Designing an antibody Fv against a lipoyl-binding domain

A methionine on a beta strand, flanked by valine, glutamate and asparagine side chains, marked this site on a lipoyl-binding domain-containing protein from Pseudomonadota. All structures and outcomes here are model predictions, and experiments might show different effects on binding.

Target: MERLAWREPLADGTAALTKEELMDLEITVPDLGEESPEATFVGWLKSVGEPVRAGEAIAEVMTQKVNLEVASPADGVLHAQLVEPEQTVAPGAVIGTVRTP

Starting Fv: VH: DVQLQESGPSLVKPSQTLSLTCSVTGDSVTSDIWSWIRKFPGNRLEYMGYVLTSGLTVYNPSLKSRISITRDTSKNQYYLDLNSVTTEDTATYYCANRLGDYWGQGTLVTVSA VL: DIVLTQSPATLSVTPGNSVSLSCRASQSVSNNLHWYQQKSHESPRLLIKFANKLASGIPSRFSGSGSGTDFTLSINSVETEDFGMYFCQQGANLHPTFGGGTKLEIK

Modelled complex:
């Protein structure tokens, strides 16, 4: 994202800003249901730098008696992993990012 | 009905690897979370670890350097490997699902010179 | 690790009487506490799941109560087939643990 090349700016500078803002979508923990207000992060199914597809399972969390997959929000590349196994996560918590093409 | 059956050696020498098989019938080994649990002499139970439907594994921290749990979907089996055993690993070993509603019959493994 | 402490270690009872077994957790496990019976030479048998839910095929004389750190298994009118070991088990995190057990024996 960063180092997105500053090209020669147009007089208004608008074109350079649009390239810097498009790249990363957050991966969030889904709703876990009423019985499971929190989960424990089990692990990543993908490594940083791996291509991912929208809806593809990329991580796993565990509630009381079930494991739940966390899906990629978009096609792209897994860019950041922000949590490690055994960390507690809640619905809506950001666990990583996908960089879109 | 789901049934689990442990198999493997009943006697293992110290420093060797203890290897056990759990055969699962009535369900797919990929459709549940499958565990290894052991019972020591004196009635102490220890949860050793488990393999999730995704194939990720979770191990008891006290065993993490020595334990491996794997599965073979074509044989519908999952496995325990416990490295570098000592006499303190003598126990009855059980396979079970993590919810605890299915258990194998258990197999006694003795670690002795 | 979450430590589960069961008491008493041994409980002697005459068939027909009722008993209660205690399990205390070193930190809250919410309702993630389960009870097992293990008779001699048998595998553990799930009795109660999630503190108070009777497992499939278990007689209604068994019941569970509690939440957080203090849990109780009750057996109303103990039968001769109920003698054996009883274990609690927590599943509140990735690393399940068992209690040390209570031996239920004939008085």
């Amino acid at each position: 994202m960063e180092r997105l090349a500053w090209r020669e700016p147009l007089a208004d500078g608008t074109a350079a800003l649009t390239k810097e803002e498009l790249m990363d979508l957050e991966i969030t923990v889904p709703d876990l249901g009423e019985e499971s207000p929190e989960a424990t992060f089990v692990g990543w199914l993908k490594s940083v730098g791996e291509p991912v597809r929208a809806g593809e399972a990329i991580a796993e969390v565990m509630t009381q008696k079930v494991n739940l997959e966390v899906a990629s929000p978009a096609d792209g590349v897994l860019h950041a992993q922000l949590v490690e196994p055994e960390q507690t996560v809640a619905p809506g918590a950001v666990i990583g990012t996908v960089r879109t093409p | 009905d789901v049934q689990l059956q442990e198999s493997g050696p009943s006697l293992v020498k110290p420093s060797q690897t203890l290897s056990l098989t759990c055969s699962v019938t009535g369900d797919s080994v990929t459709s549940d979370i499958w565990s290894w649990i052991r019972k020591f002499p004196g009635n102490r139970l220890e949860y050793m670890g488990y393999v999730l439907t995704s194939g990720l594994t979770v191990y008891n921290p006290s065993l993490k350097s020595r334990i491996s749990i794997t599965r073979d979907t074509s044989k519908n089996q999952y496995y325990l490997d416990l490295n570098s055993v000592t006499t303190e690993d003598t126990a009855t070993y059980y396979c079970a699902n993590r919810l605890g509603d299915y258990w194998g019959q258990g197999t006694l493994v003795t670690v002795s010179a | 690790d979450i430590v589960l402490t069961q008491s008493p270690a041994t409980l002697s009872v005459t068939p027909g009487n009722s008993v209660s077994l205690s399990c205390r957790a070193s930190q809250s496990v919410s309702n993630n506490l389960h009870w097992y019976q293990q008779k001699s030479h048998e595998s553990p048998r799930l009795l109660i799941k999630f503190a108070n839910k009777l497992a499939s095929g278990i007689p209604s004389r068994f019941s569970g109560s509690g939440s957080g750190t203090d849990f109780t298994l009750s057996i109303n009118s103990v039968e001769t087939e109920d003698f054996g070991m009883y274990f609690c088990q927590q599943g509140a995190n990735l690393h399940p643990t068992f209690g040390g057990g209570t031996k239920l024996e004939i008085k």

Numbering runs sequentially along each chain, without an antibody scheme. Binder residues are marked VH or VL, and each mutant was compared with the parent, the best design up to that point.

Initially, that methionine, target M62, met VH Y50, VH L52 and VL L94. VH L52 also lay against target V42, E60 and N67, while VL N32 and VL F50 met the loop carrying target Q64.

With VH L56I, the modelled interface deteriorated. This CDR-H2 leucine had rested on target V42, G43 and L45, a largely nonpolar patch. Isoleucine branches closer to the backbone and may have fitted less well, but the mutant had no reliable pose to inspect.

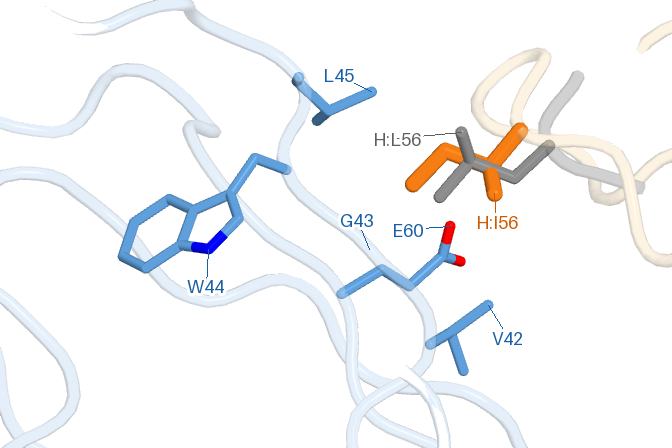
VH L56I near target V42, G43, L45 and E60, with the old side chain gray, the new one orange and target residues blue. Here and below, any dashes link polar atoms that lie close in one sampled model; a bond that most other predictions lack is treated as absent in the text.

The same exchange in CDR-L3, VL L94I, also made the modelled interface deteriorate. The leucine had spanned target T40, V42, M62 and E86. The mutant's placement was uncertain, though the result suggests that shape mattered here as well as hydrophobicity.

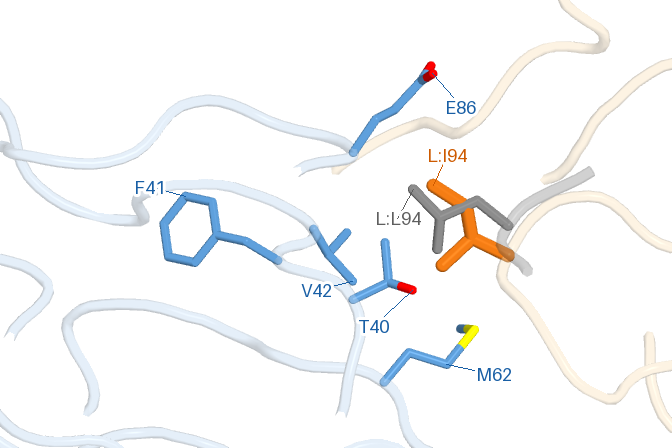
VL L94I near target T40, V42, M62 and E86.

VH R98K/VL L94D gave a poorer modelled interface. VH R98, in CDR-H3, had only grazed target M62. Aspartate at VL 94 would put a negative charge near target E86 and remove nonpolar packing, but without a dependable pose or separate mutants, neither substitution could be blamed.

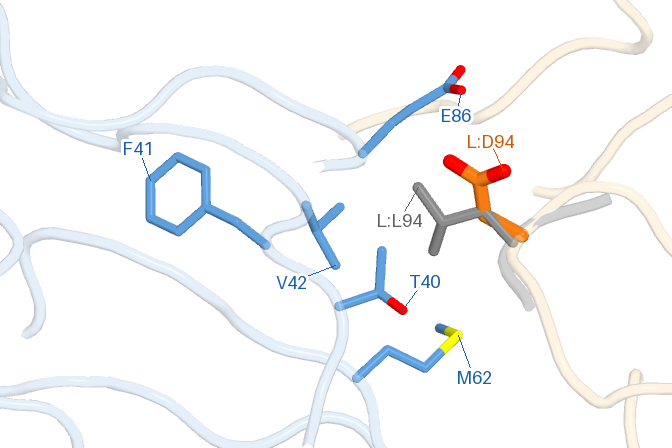
VL L94D laid onto the parent's pose, near target T40, V42, M62 and E86.

The modelled interface deteriorated with VH L56K, and no trustworthy pose emerged. A flexible, charged lysine was probably a poor replacement for leucine against target V42, G43 and L45.

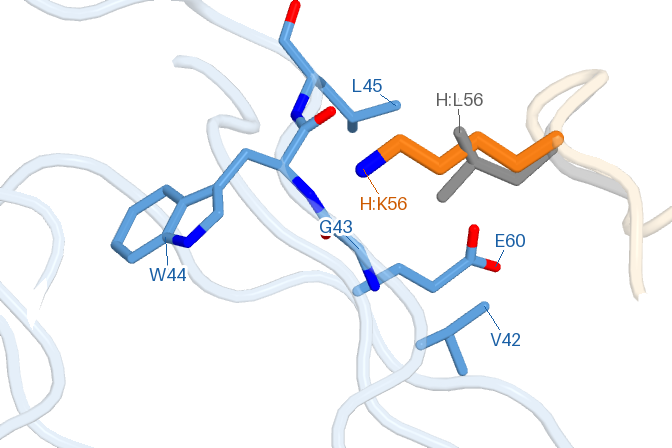
VH L56K laid onto the parent's pose, near target V42, G43, L45 and E60.

For VH S54N/VL G91Y, the result was a deterioration of the modelled interface. The CDR-H2 serine had hydrogen-bonded to target E60, and the CDR-L3 glycine had brushed target Q64. A disturbed bond or a crowding tyrosine could have been responsible, but the mutant could not be placed with confidence.

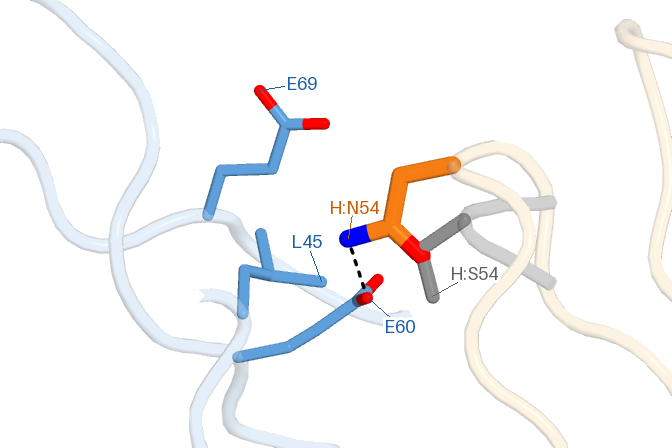
VH S54N near target L45, E60 and E69.

VH T53G/S54L improved the modelled interface and became the parent. Hydrogen bonds from VH T53 to target N67 and from VH S54 to target E60 were lost. The glycine made no lasting contact, but the leucine packed against target L45, E60 and E69, and VH I33 now met target N67. Glutamates offer methylene groups as well as charge, so broader packing may have outweighed the lost bonds. Glycine may also have eased the loop's turn; the two contributions were not separated.

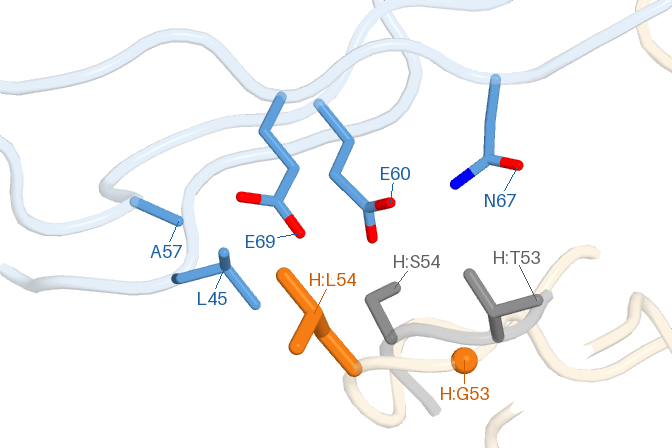
VH T53G/S54L near target L45, A57, E60, N67 and E69.

Under VH L56F/VL S30R, the modelled interface deteriorated sharply. In the new parent, VH L56 touched target E60 as well as V42, G43 and L45, whereas VL S30, in CDR-L1, only skimmed target Q64. Both replacements added bulk, and no reliable pose showed which mattered.

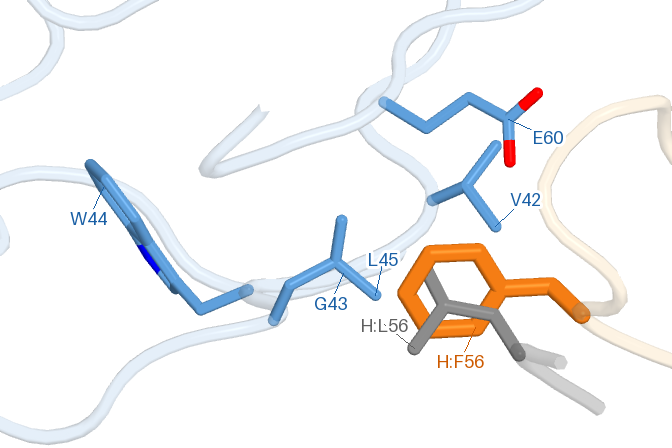
VH L56F near target V42, G43, L45 and E60.

VH I33S caused the modelled interface to deteriorate. The CDR-H1 isoleucine had packed against target N67, which serine scarcely reached. A small polar side chain probably left too little surface there.

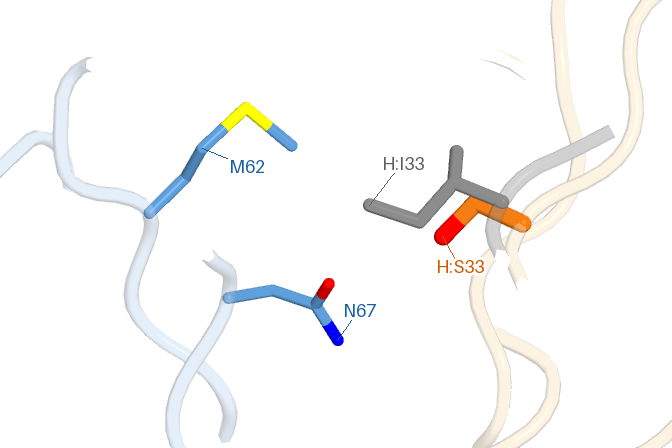
VH I33S near target M62 and N67.

With VH L56F alone, the modelled interface deteriorated severely, again without a dependable pose. Phenylalanine therefore sufficed for a large loss without VL S30R. Its rigid ring may not have fitted where leucine lay across target V42, G43, L45 and E60.

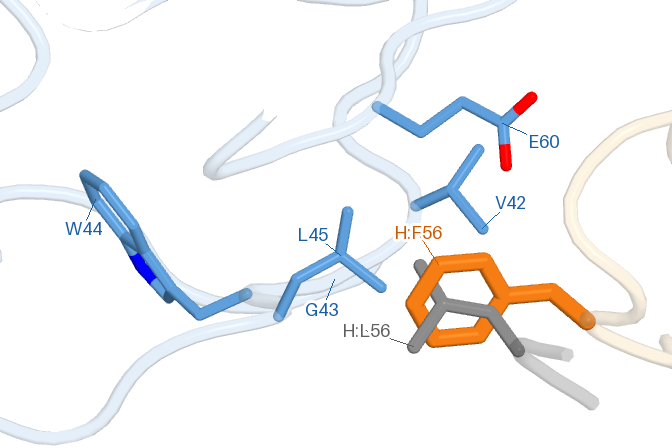
VH L56F as a single substitution, near target V42, G43, L45 and E60.

VH L56I, repeated on this parent, brought another deterioration of the modelled interface. This time isoleucine kept the leucine's target partners. Elsewhere, VH L52 lost target M62 while VL L94 gained target P85, suggesting that the altered branching shifted neighbouring packing.

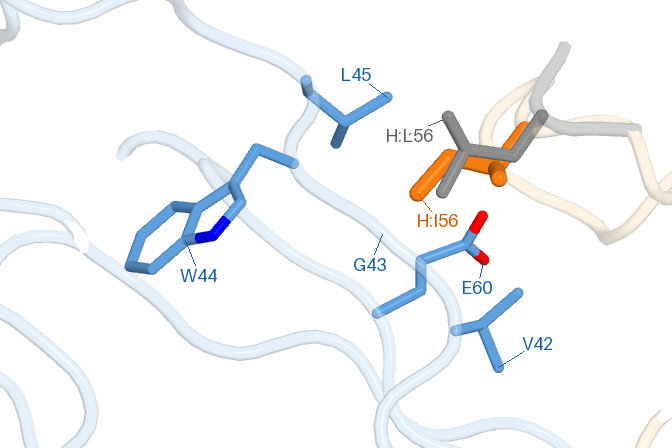
VH L56I on the parent carrying VH T53G/S54L, near target V42, G43, L45 and E60.

The modelled interface improved with VH Y50F/VL G91T, and both substitutions were carried forward. Phenylalanine in CDR-H2 packed on target M62 as tyrosine had. Threonine made glancing contact with target Q64, where glycine in this parent had no consistent contact. VH R98 also gained a hydrogen bond to the backbone of target T63, and VL N32 regained packing on target Q64. This mutant alone could not apportion the credit.

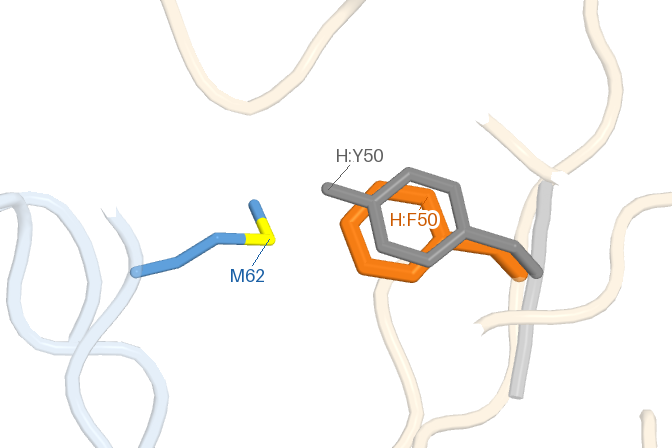
VH Y50F near target M62.

VL N32H/H95N led to a steep deterioration of the modelled interface. Histidine at VL 32 still packed on target Q64, but asparagine at VL 95 hardly reached target E86, with which the original CDR-L3 histidine had both packed and hydrogen-bonded. New contacts, from VH L99 to target K65 and from the VL L94 backbone to target E86, did not compensate. Losing the histidine–glutamate pairing was a plausible cause, though it was not tested alone.

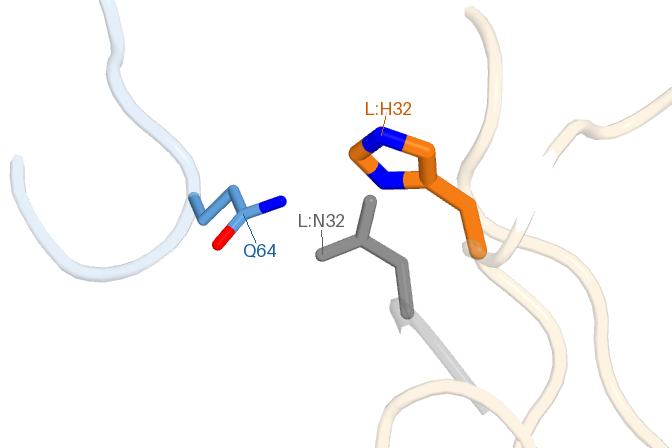
VL N32H near target Q64.

With VH I33V, the modelled interface improved, giving a new parent. Valine kept the contact with target N67 and added target M62, while VL N32 gained a hydrogen bond to target Q64. Being slightly shorter than isoleucine, it perhaps let the surfaces settle closer while retaining the nonpolar bulk that serine lacked.

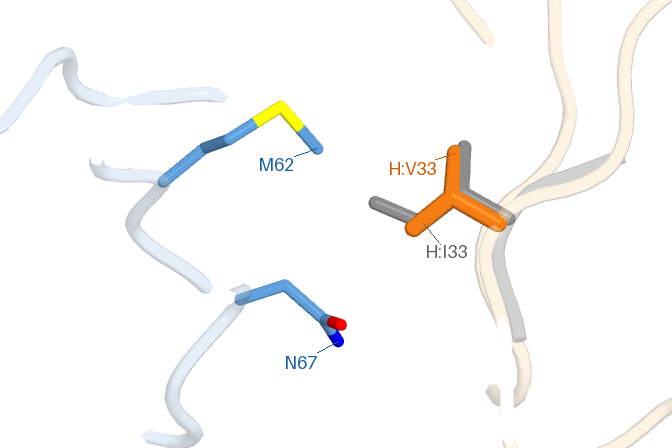
VH I33V near target M62 and N67.

VH L56H/VL L94Y made the modelled interface deteriorate markedly. Rings replaced both the VH leucine on target V42, G43, L45 and E60 and the VL leucine on target T40, V42 and E86. Either might have been too bulky or polar, and the pose was too uncertain to decide.

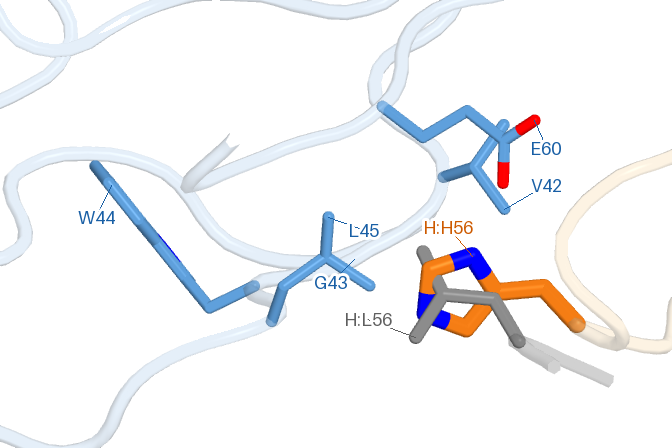
VH L56H near target V42, G43, L45 and E60.

On the reversion VH F50Y, the modelled interface deteriorated, showing that phenylalanine helped in its own right. Both rings packed on target M62, so the contacts did not explain the difference. The tyrosine hydroxyl may have been costly to bury without a partner.

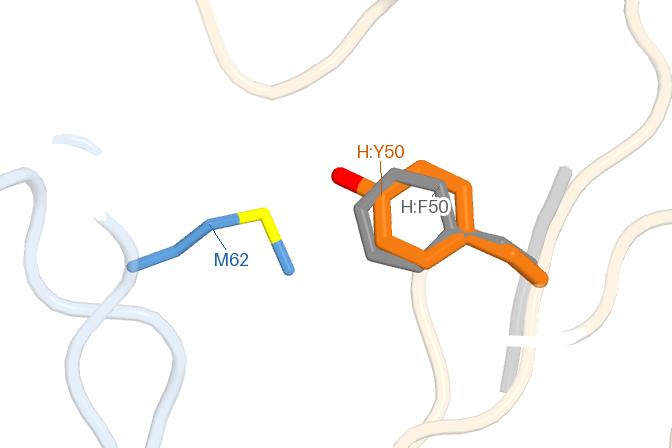
VH F50Y near target M62.

A large deterioration of the modelled interface followed VH L56G/L99V. Glycine removed the side chain covering target V42, G43, L45 and E60, and valine shortened the CDR-H3 residue that lay against target K65. Lost packing at either position could have contributed; the mutant had no reliable pose.

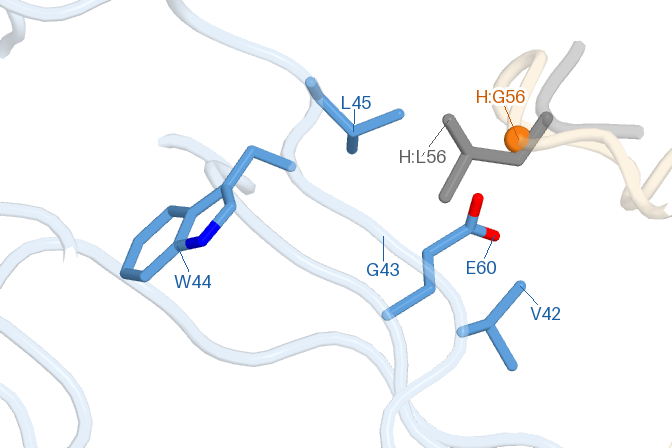
VH L56G near target V42, G43, L45 and E60.

The best design carried VH I33V/Y50F/T53G/S54L and VL G91T. Its modelled interface was greatly improved over the start, though predicted with only moderate confidence.

Final Fv: VH: DVQLQESGPSLVKPSQTLSLTCSVTGDSVTSDVWSWIRKFPGNRLEYMGFVLGLGLTVYNPSLKSRISITRDTSKNQYYLDLNSVTTEDTATYYCANRLGDYWGQGTLVTVSA VL: DIVLTQSPATLSVTPGNSVSLSCRASQSVSNNLHWYQQKSHESPRLLIKFANKLASGIPSRFSGSGSGTDFTLSINSVETEDFGMYFCQQTANLHPTFGGGTKLEIK

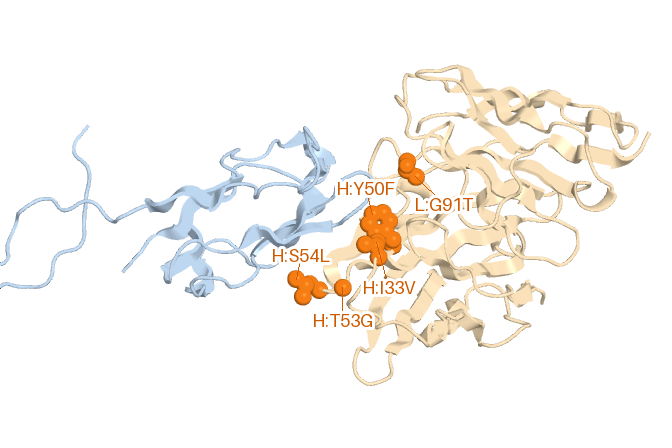
The final complex, with the target pale blue, the binder pale orange and side chains that differ from the start as orange spheres.

The predictions favored nonpolar packing around target M62: valine at VH 33 over isoleucine or serine, and phenylalanine at VH 50 over tyrosine. The surface formed by target V42, G43, L45, E60 and E69 was covered by leucines at VH 52, 54 and 56, although VH 52 was never varied and VH L54 arrived together with VH G53. Leucine was also favored at VL 94, against target T40, V42 and E86.

Polar contacts complemented this packing, with VL H95 hydrogen-bonded to target E86, VL N32 to target Q64, and VH R98 to the backbone of target T63 and Q64. These were replaced only in double mutants, so their individual worth remained uncertain. VH L99 and VL F50 packed against target K65.

Above all, the predictions argued against replacing leucine at VH 56 or VL 94. Even isoleucine fared worse at both, as did every mutant that put a ring, a charge or a glycine at either position.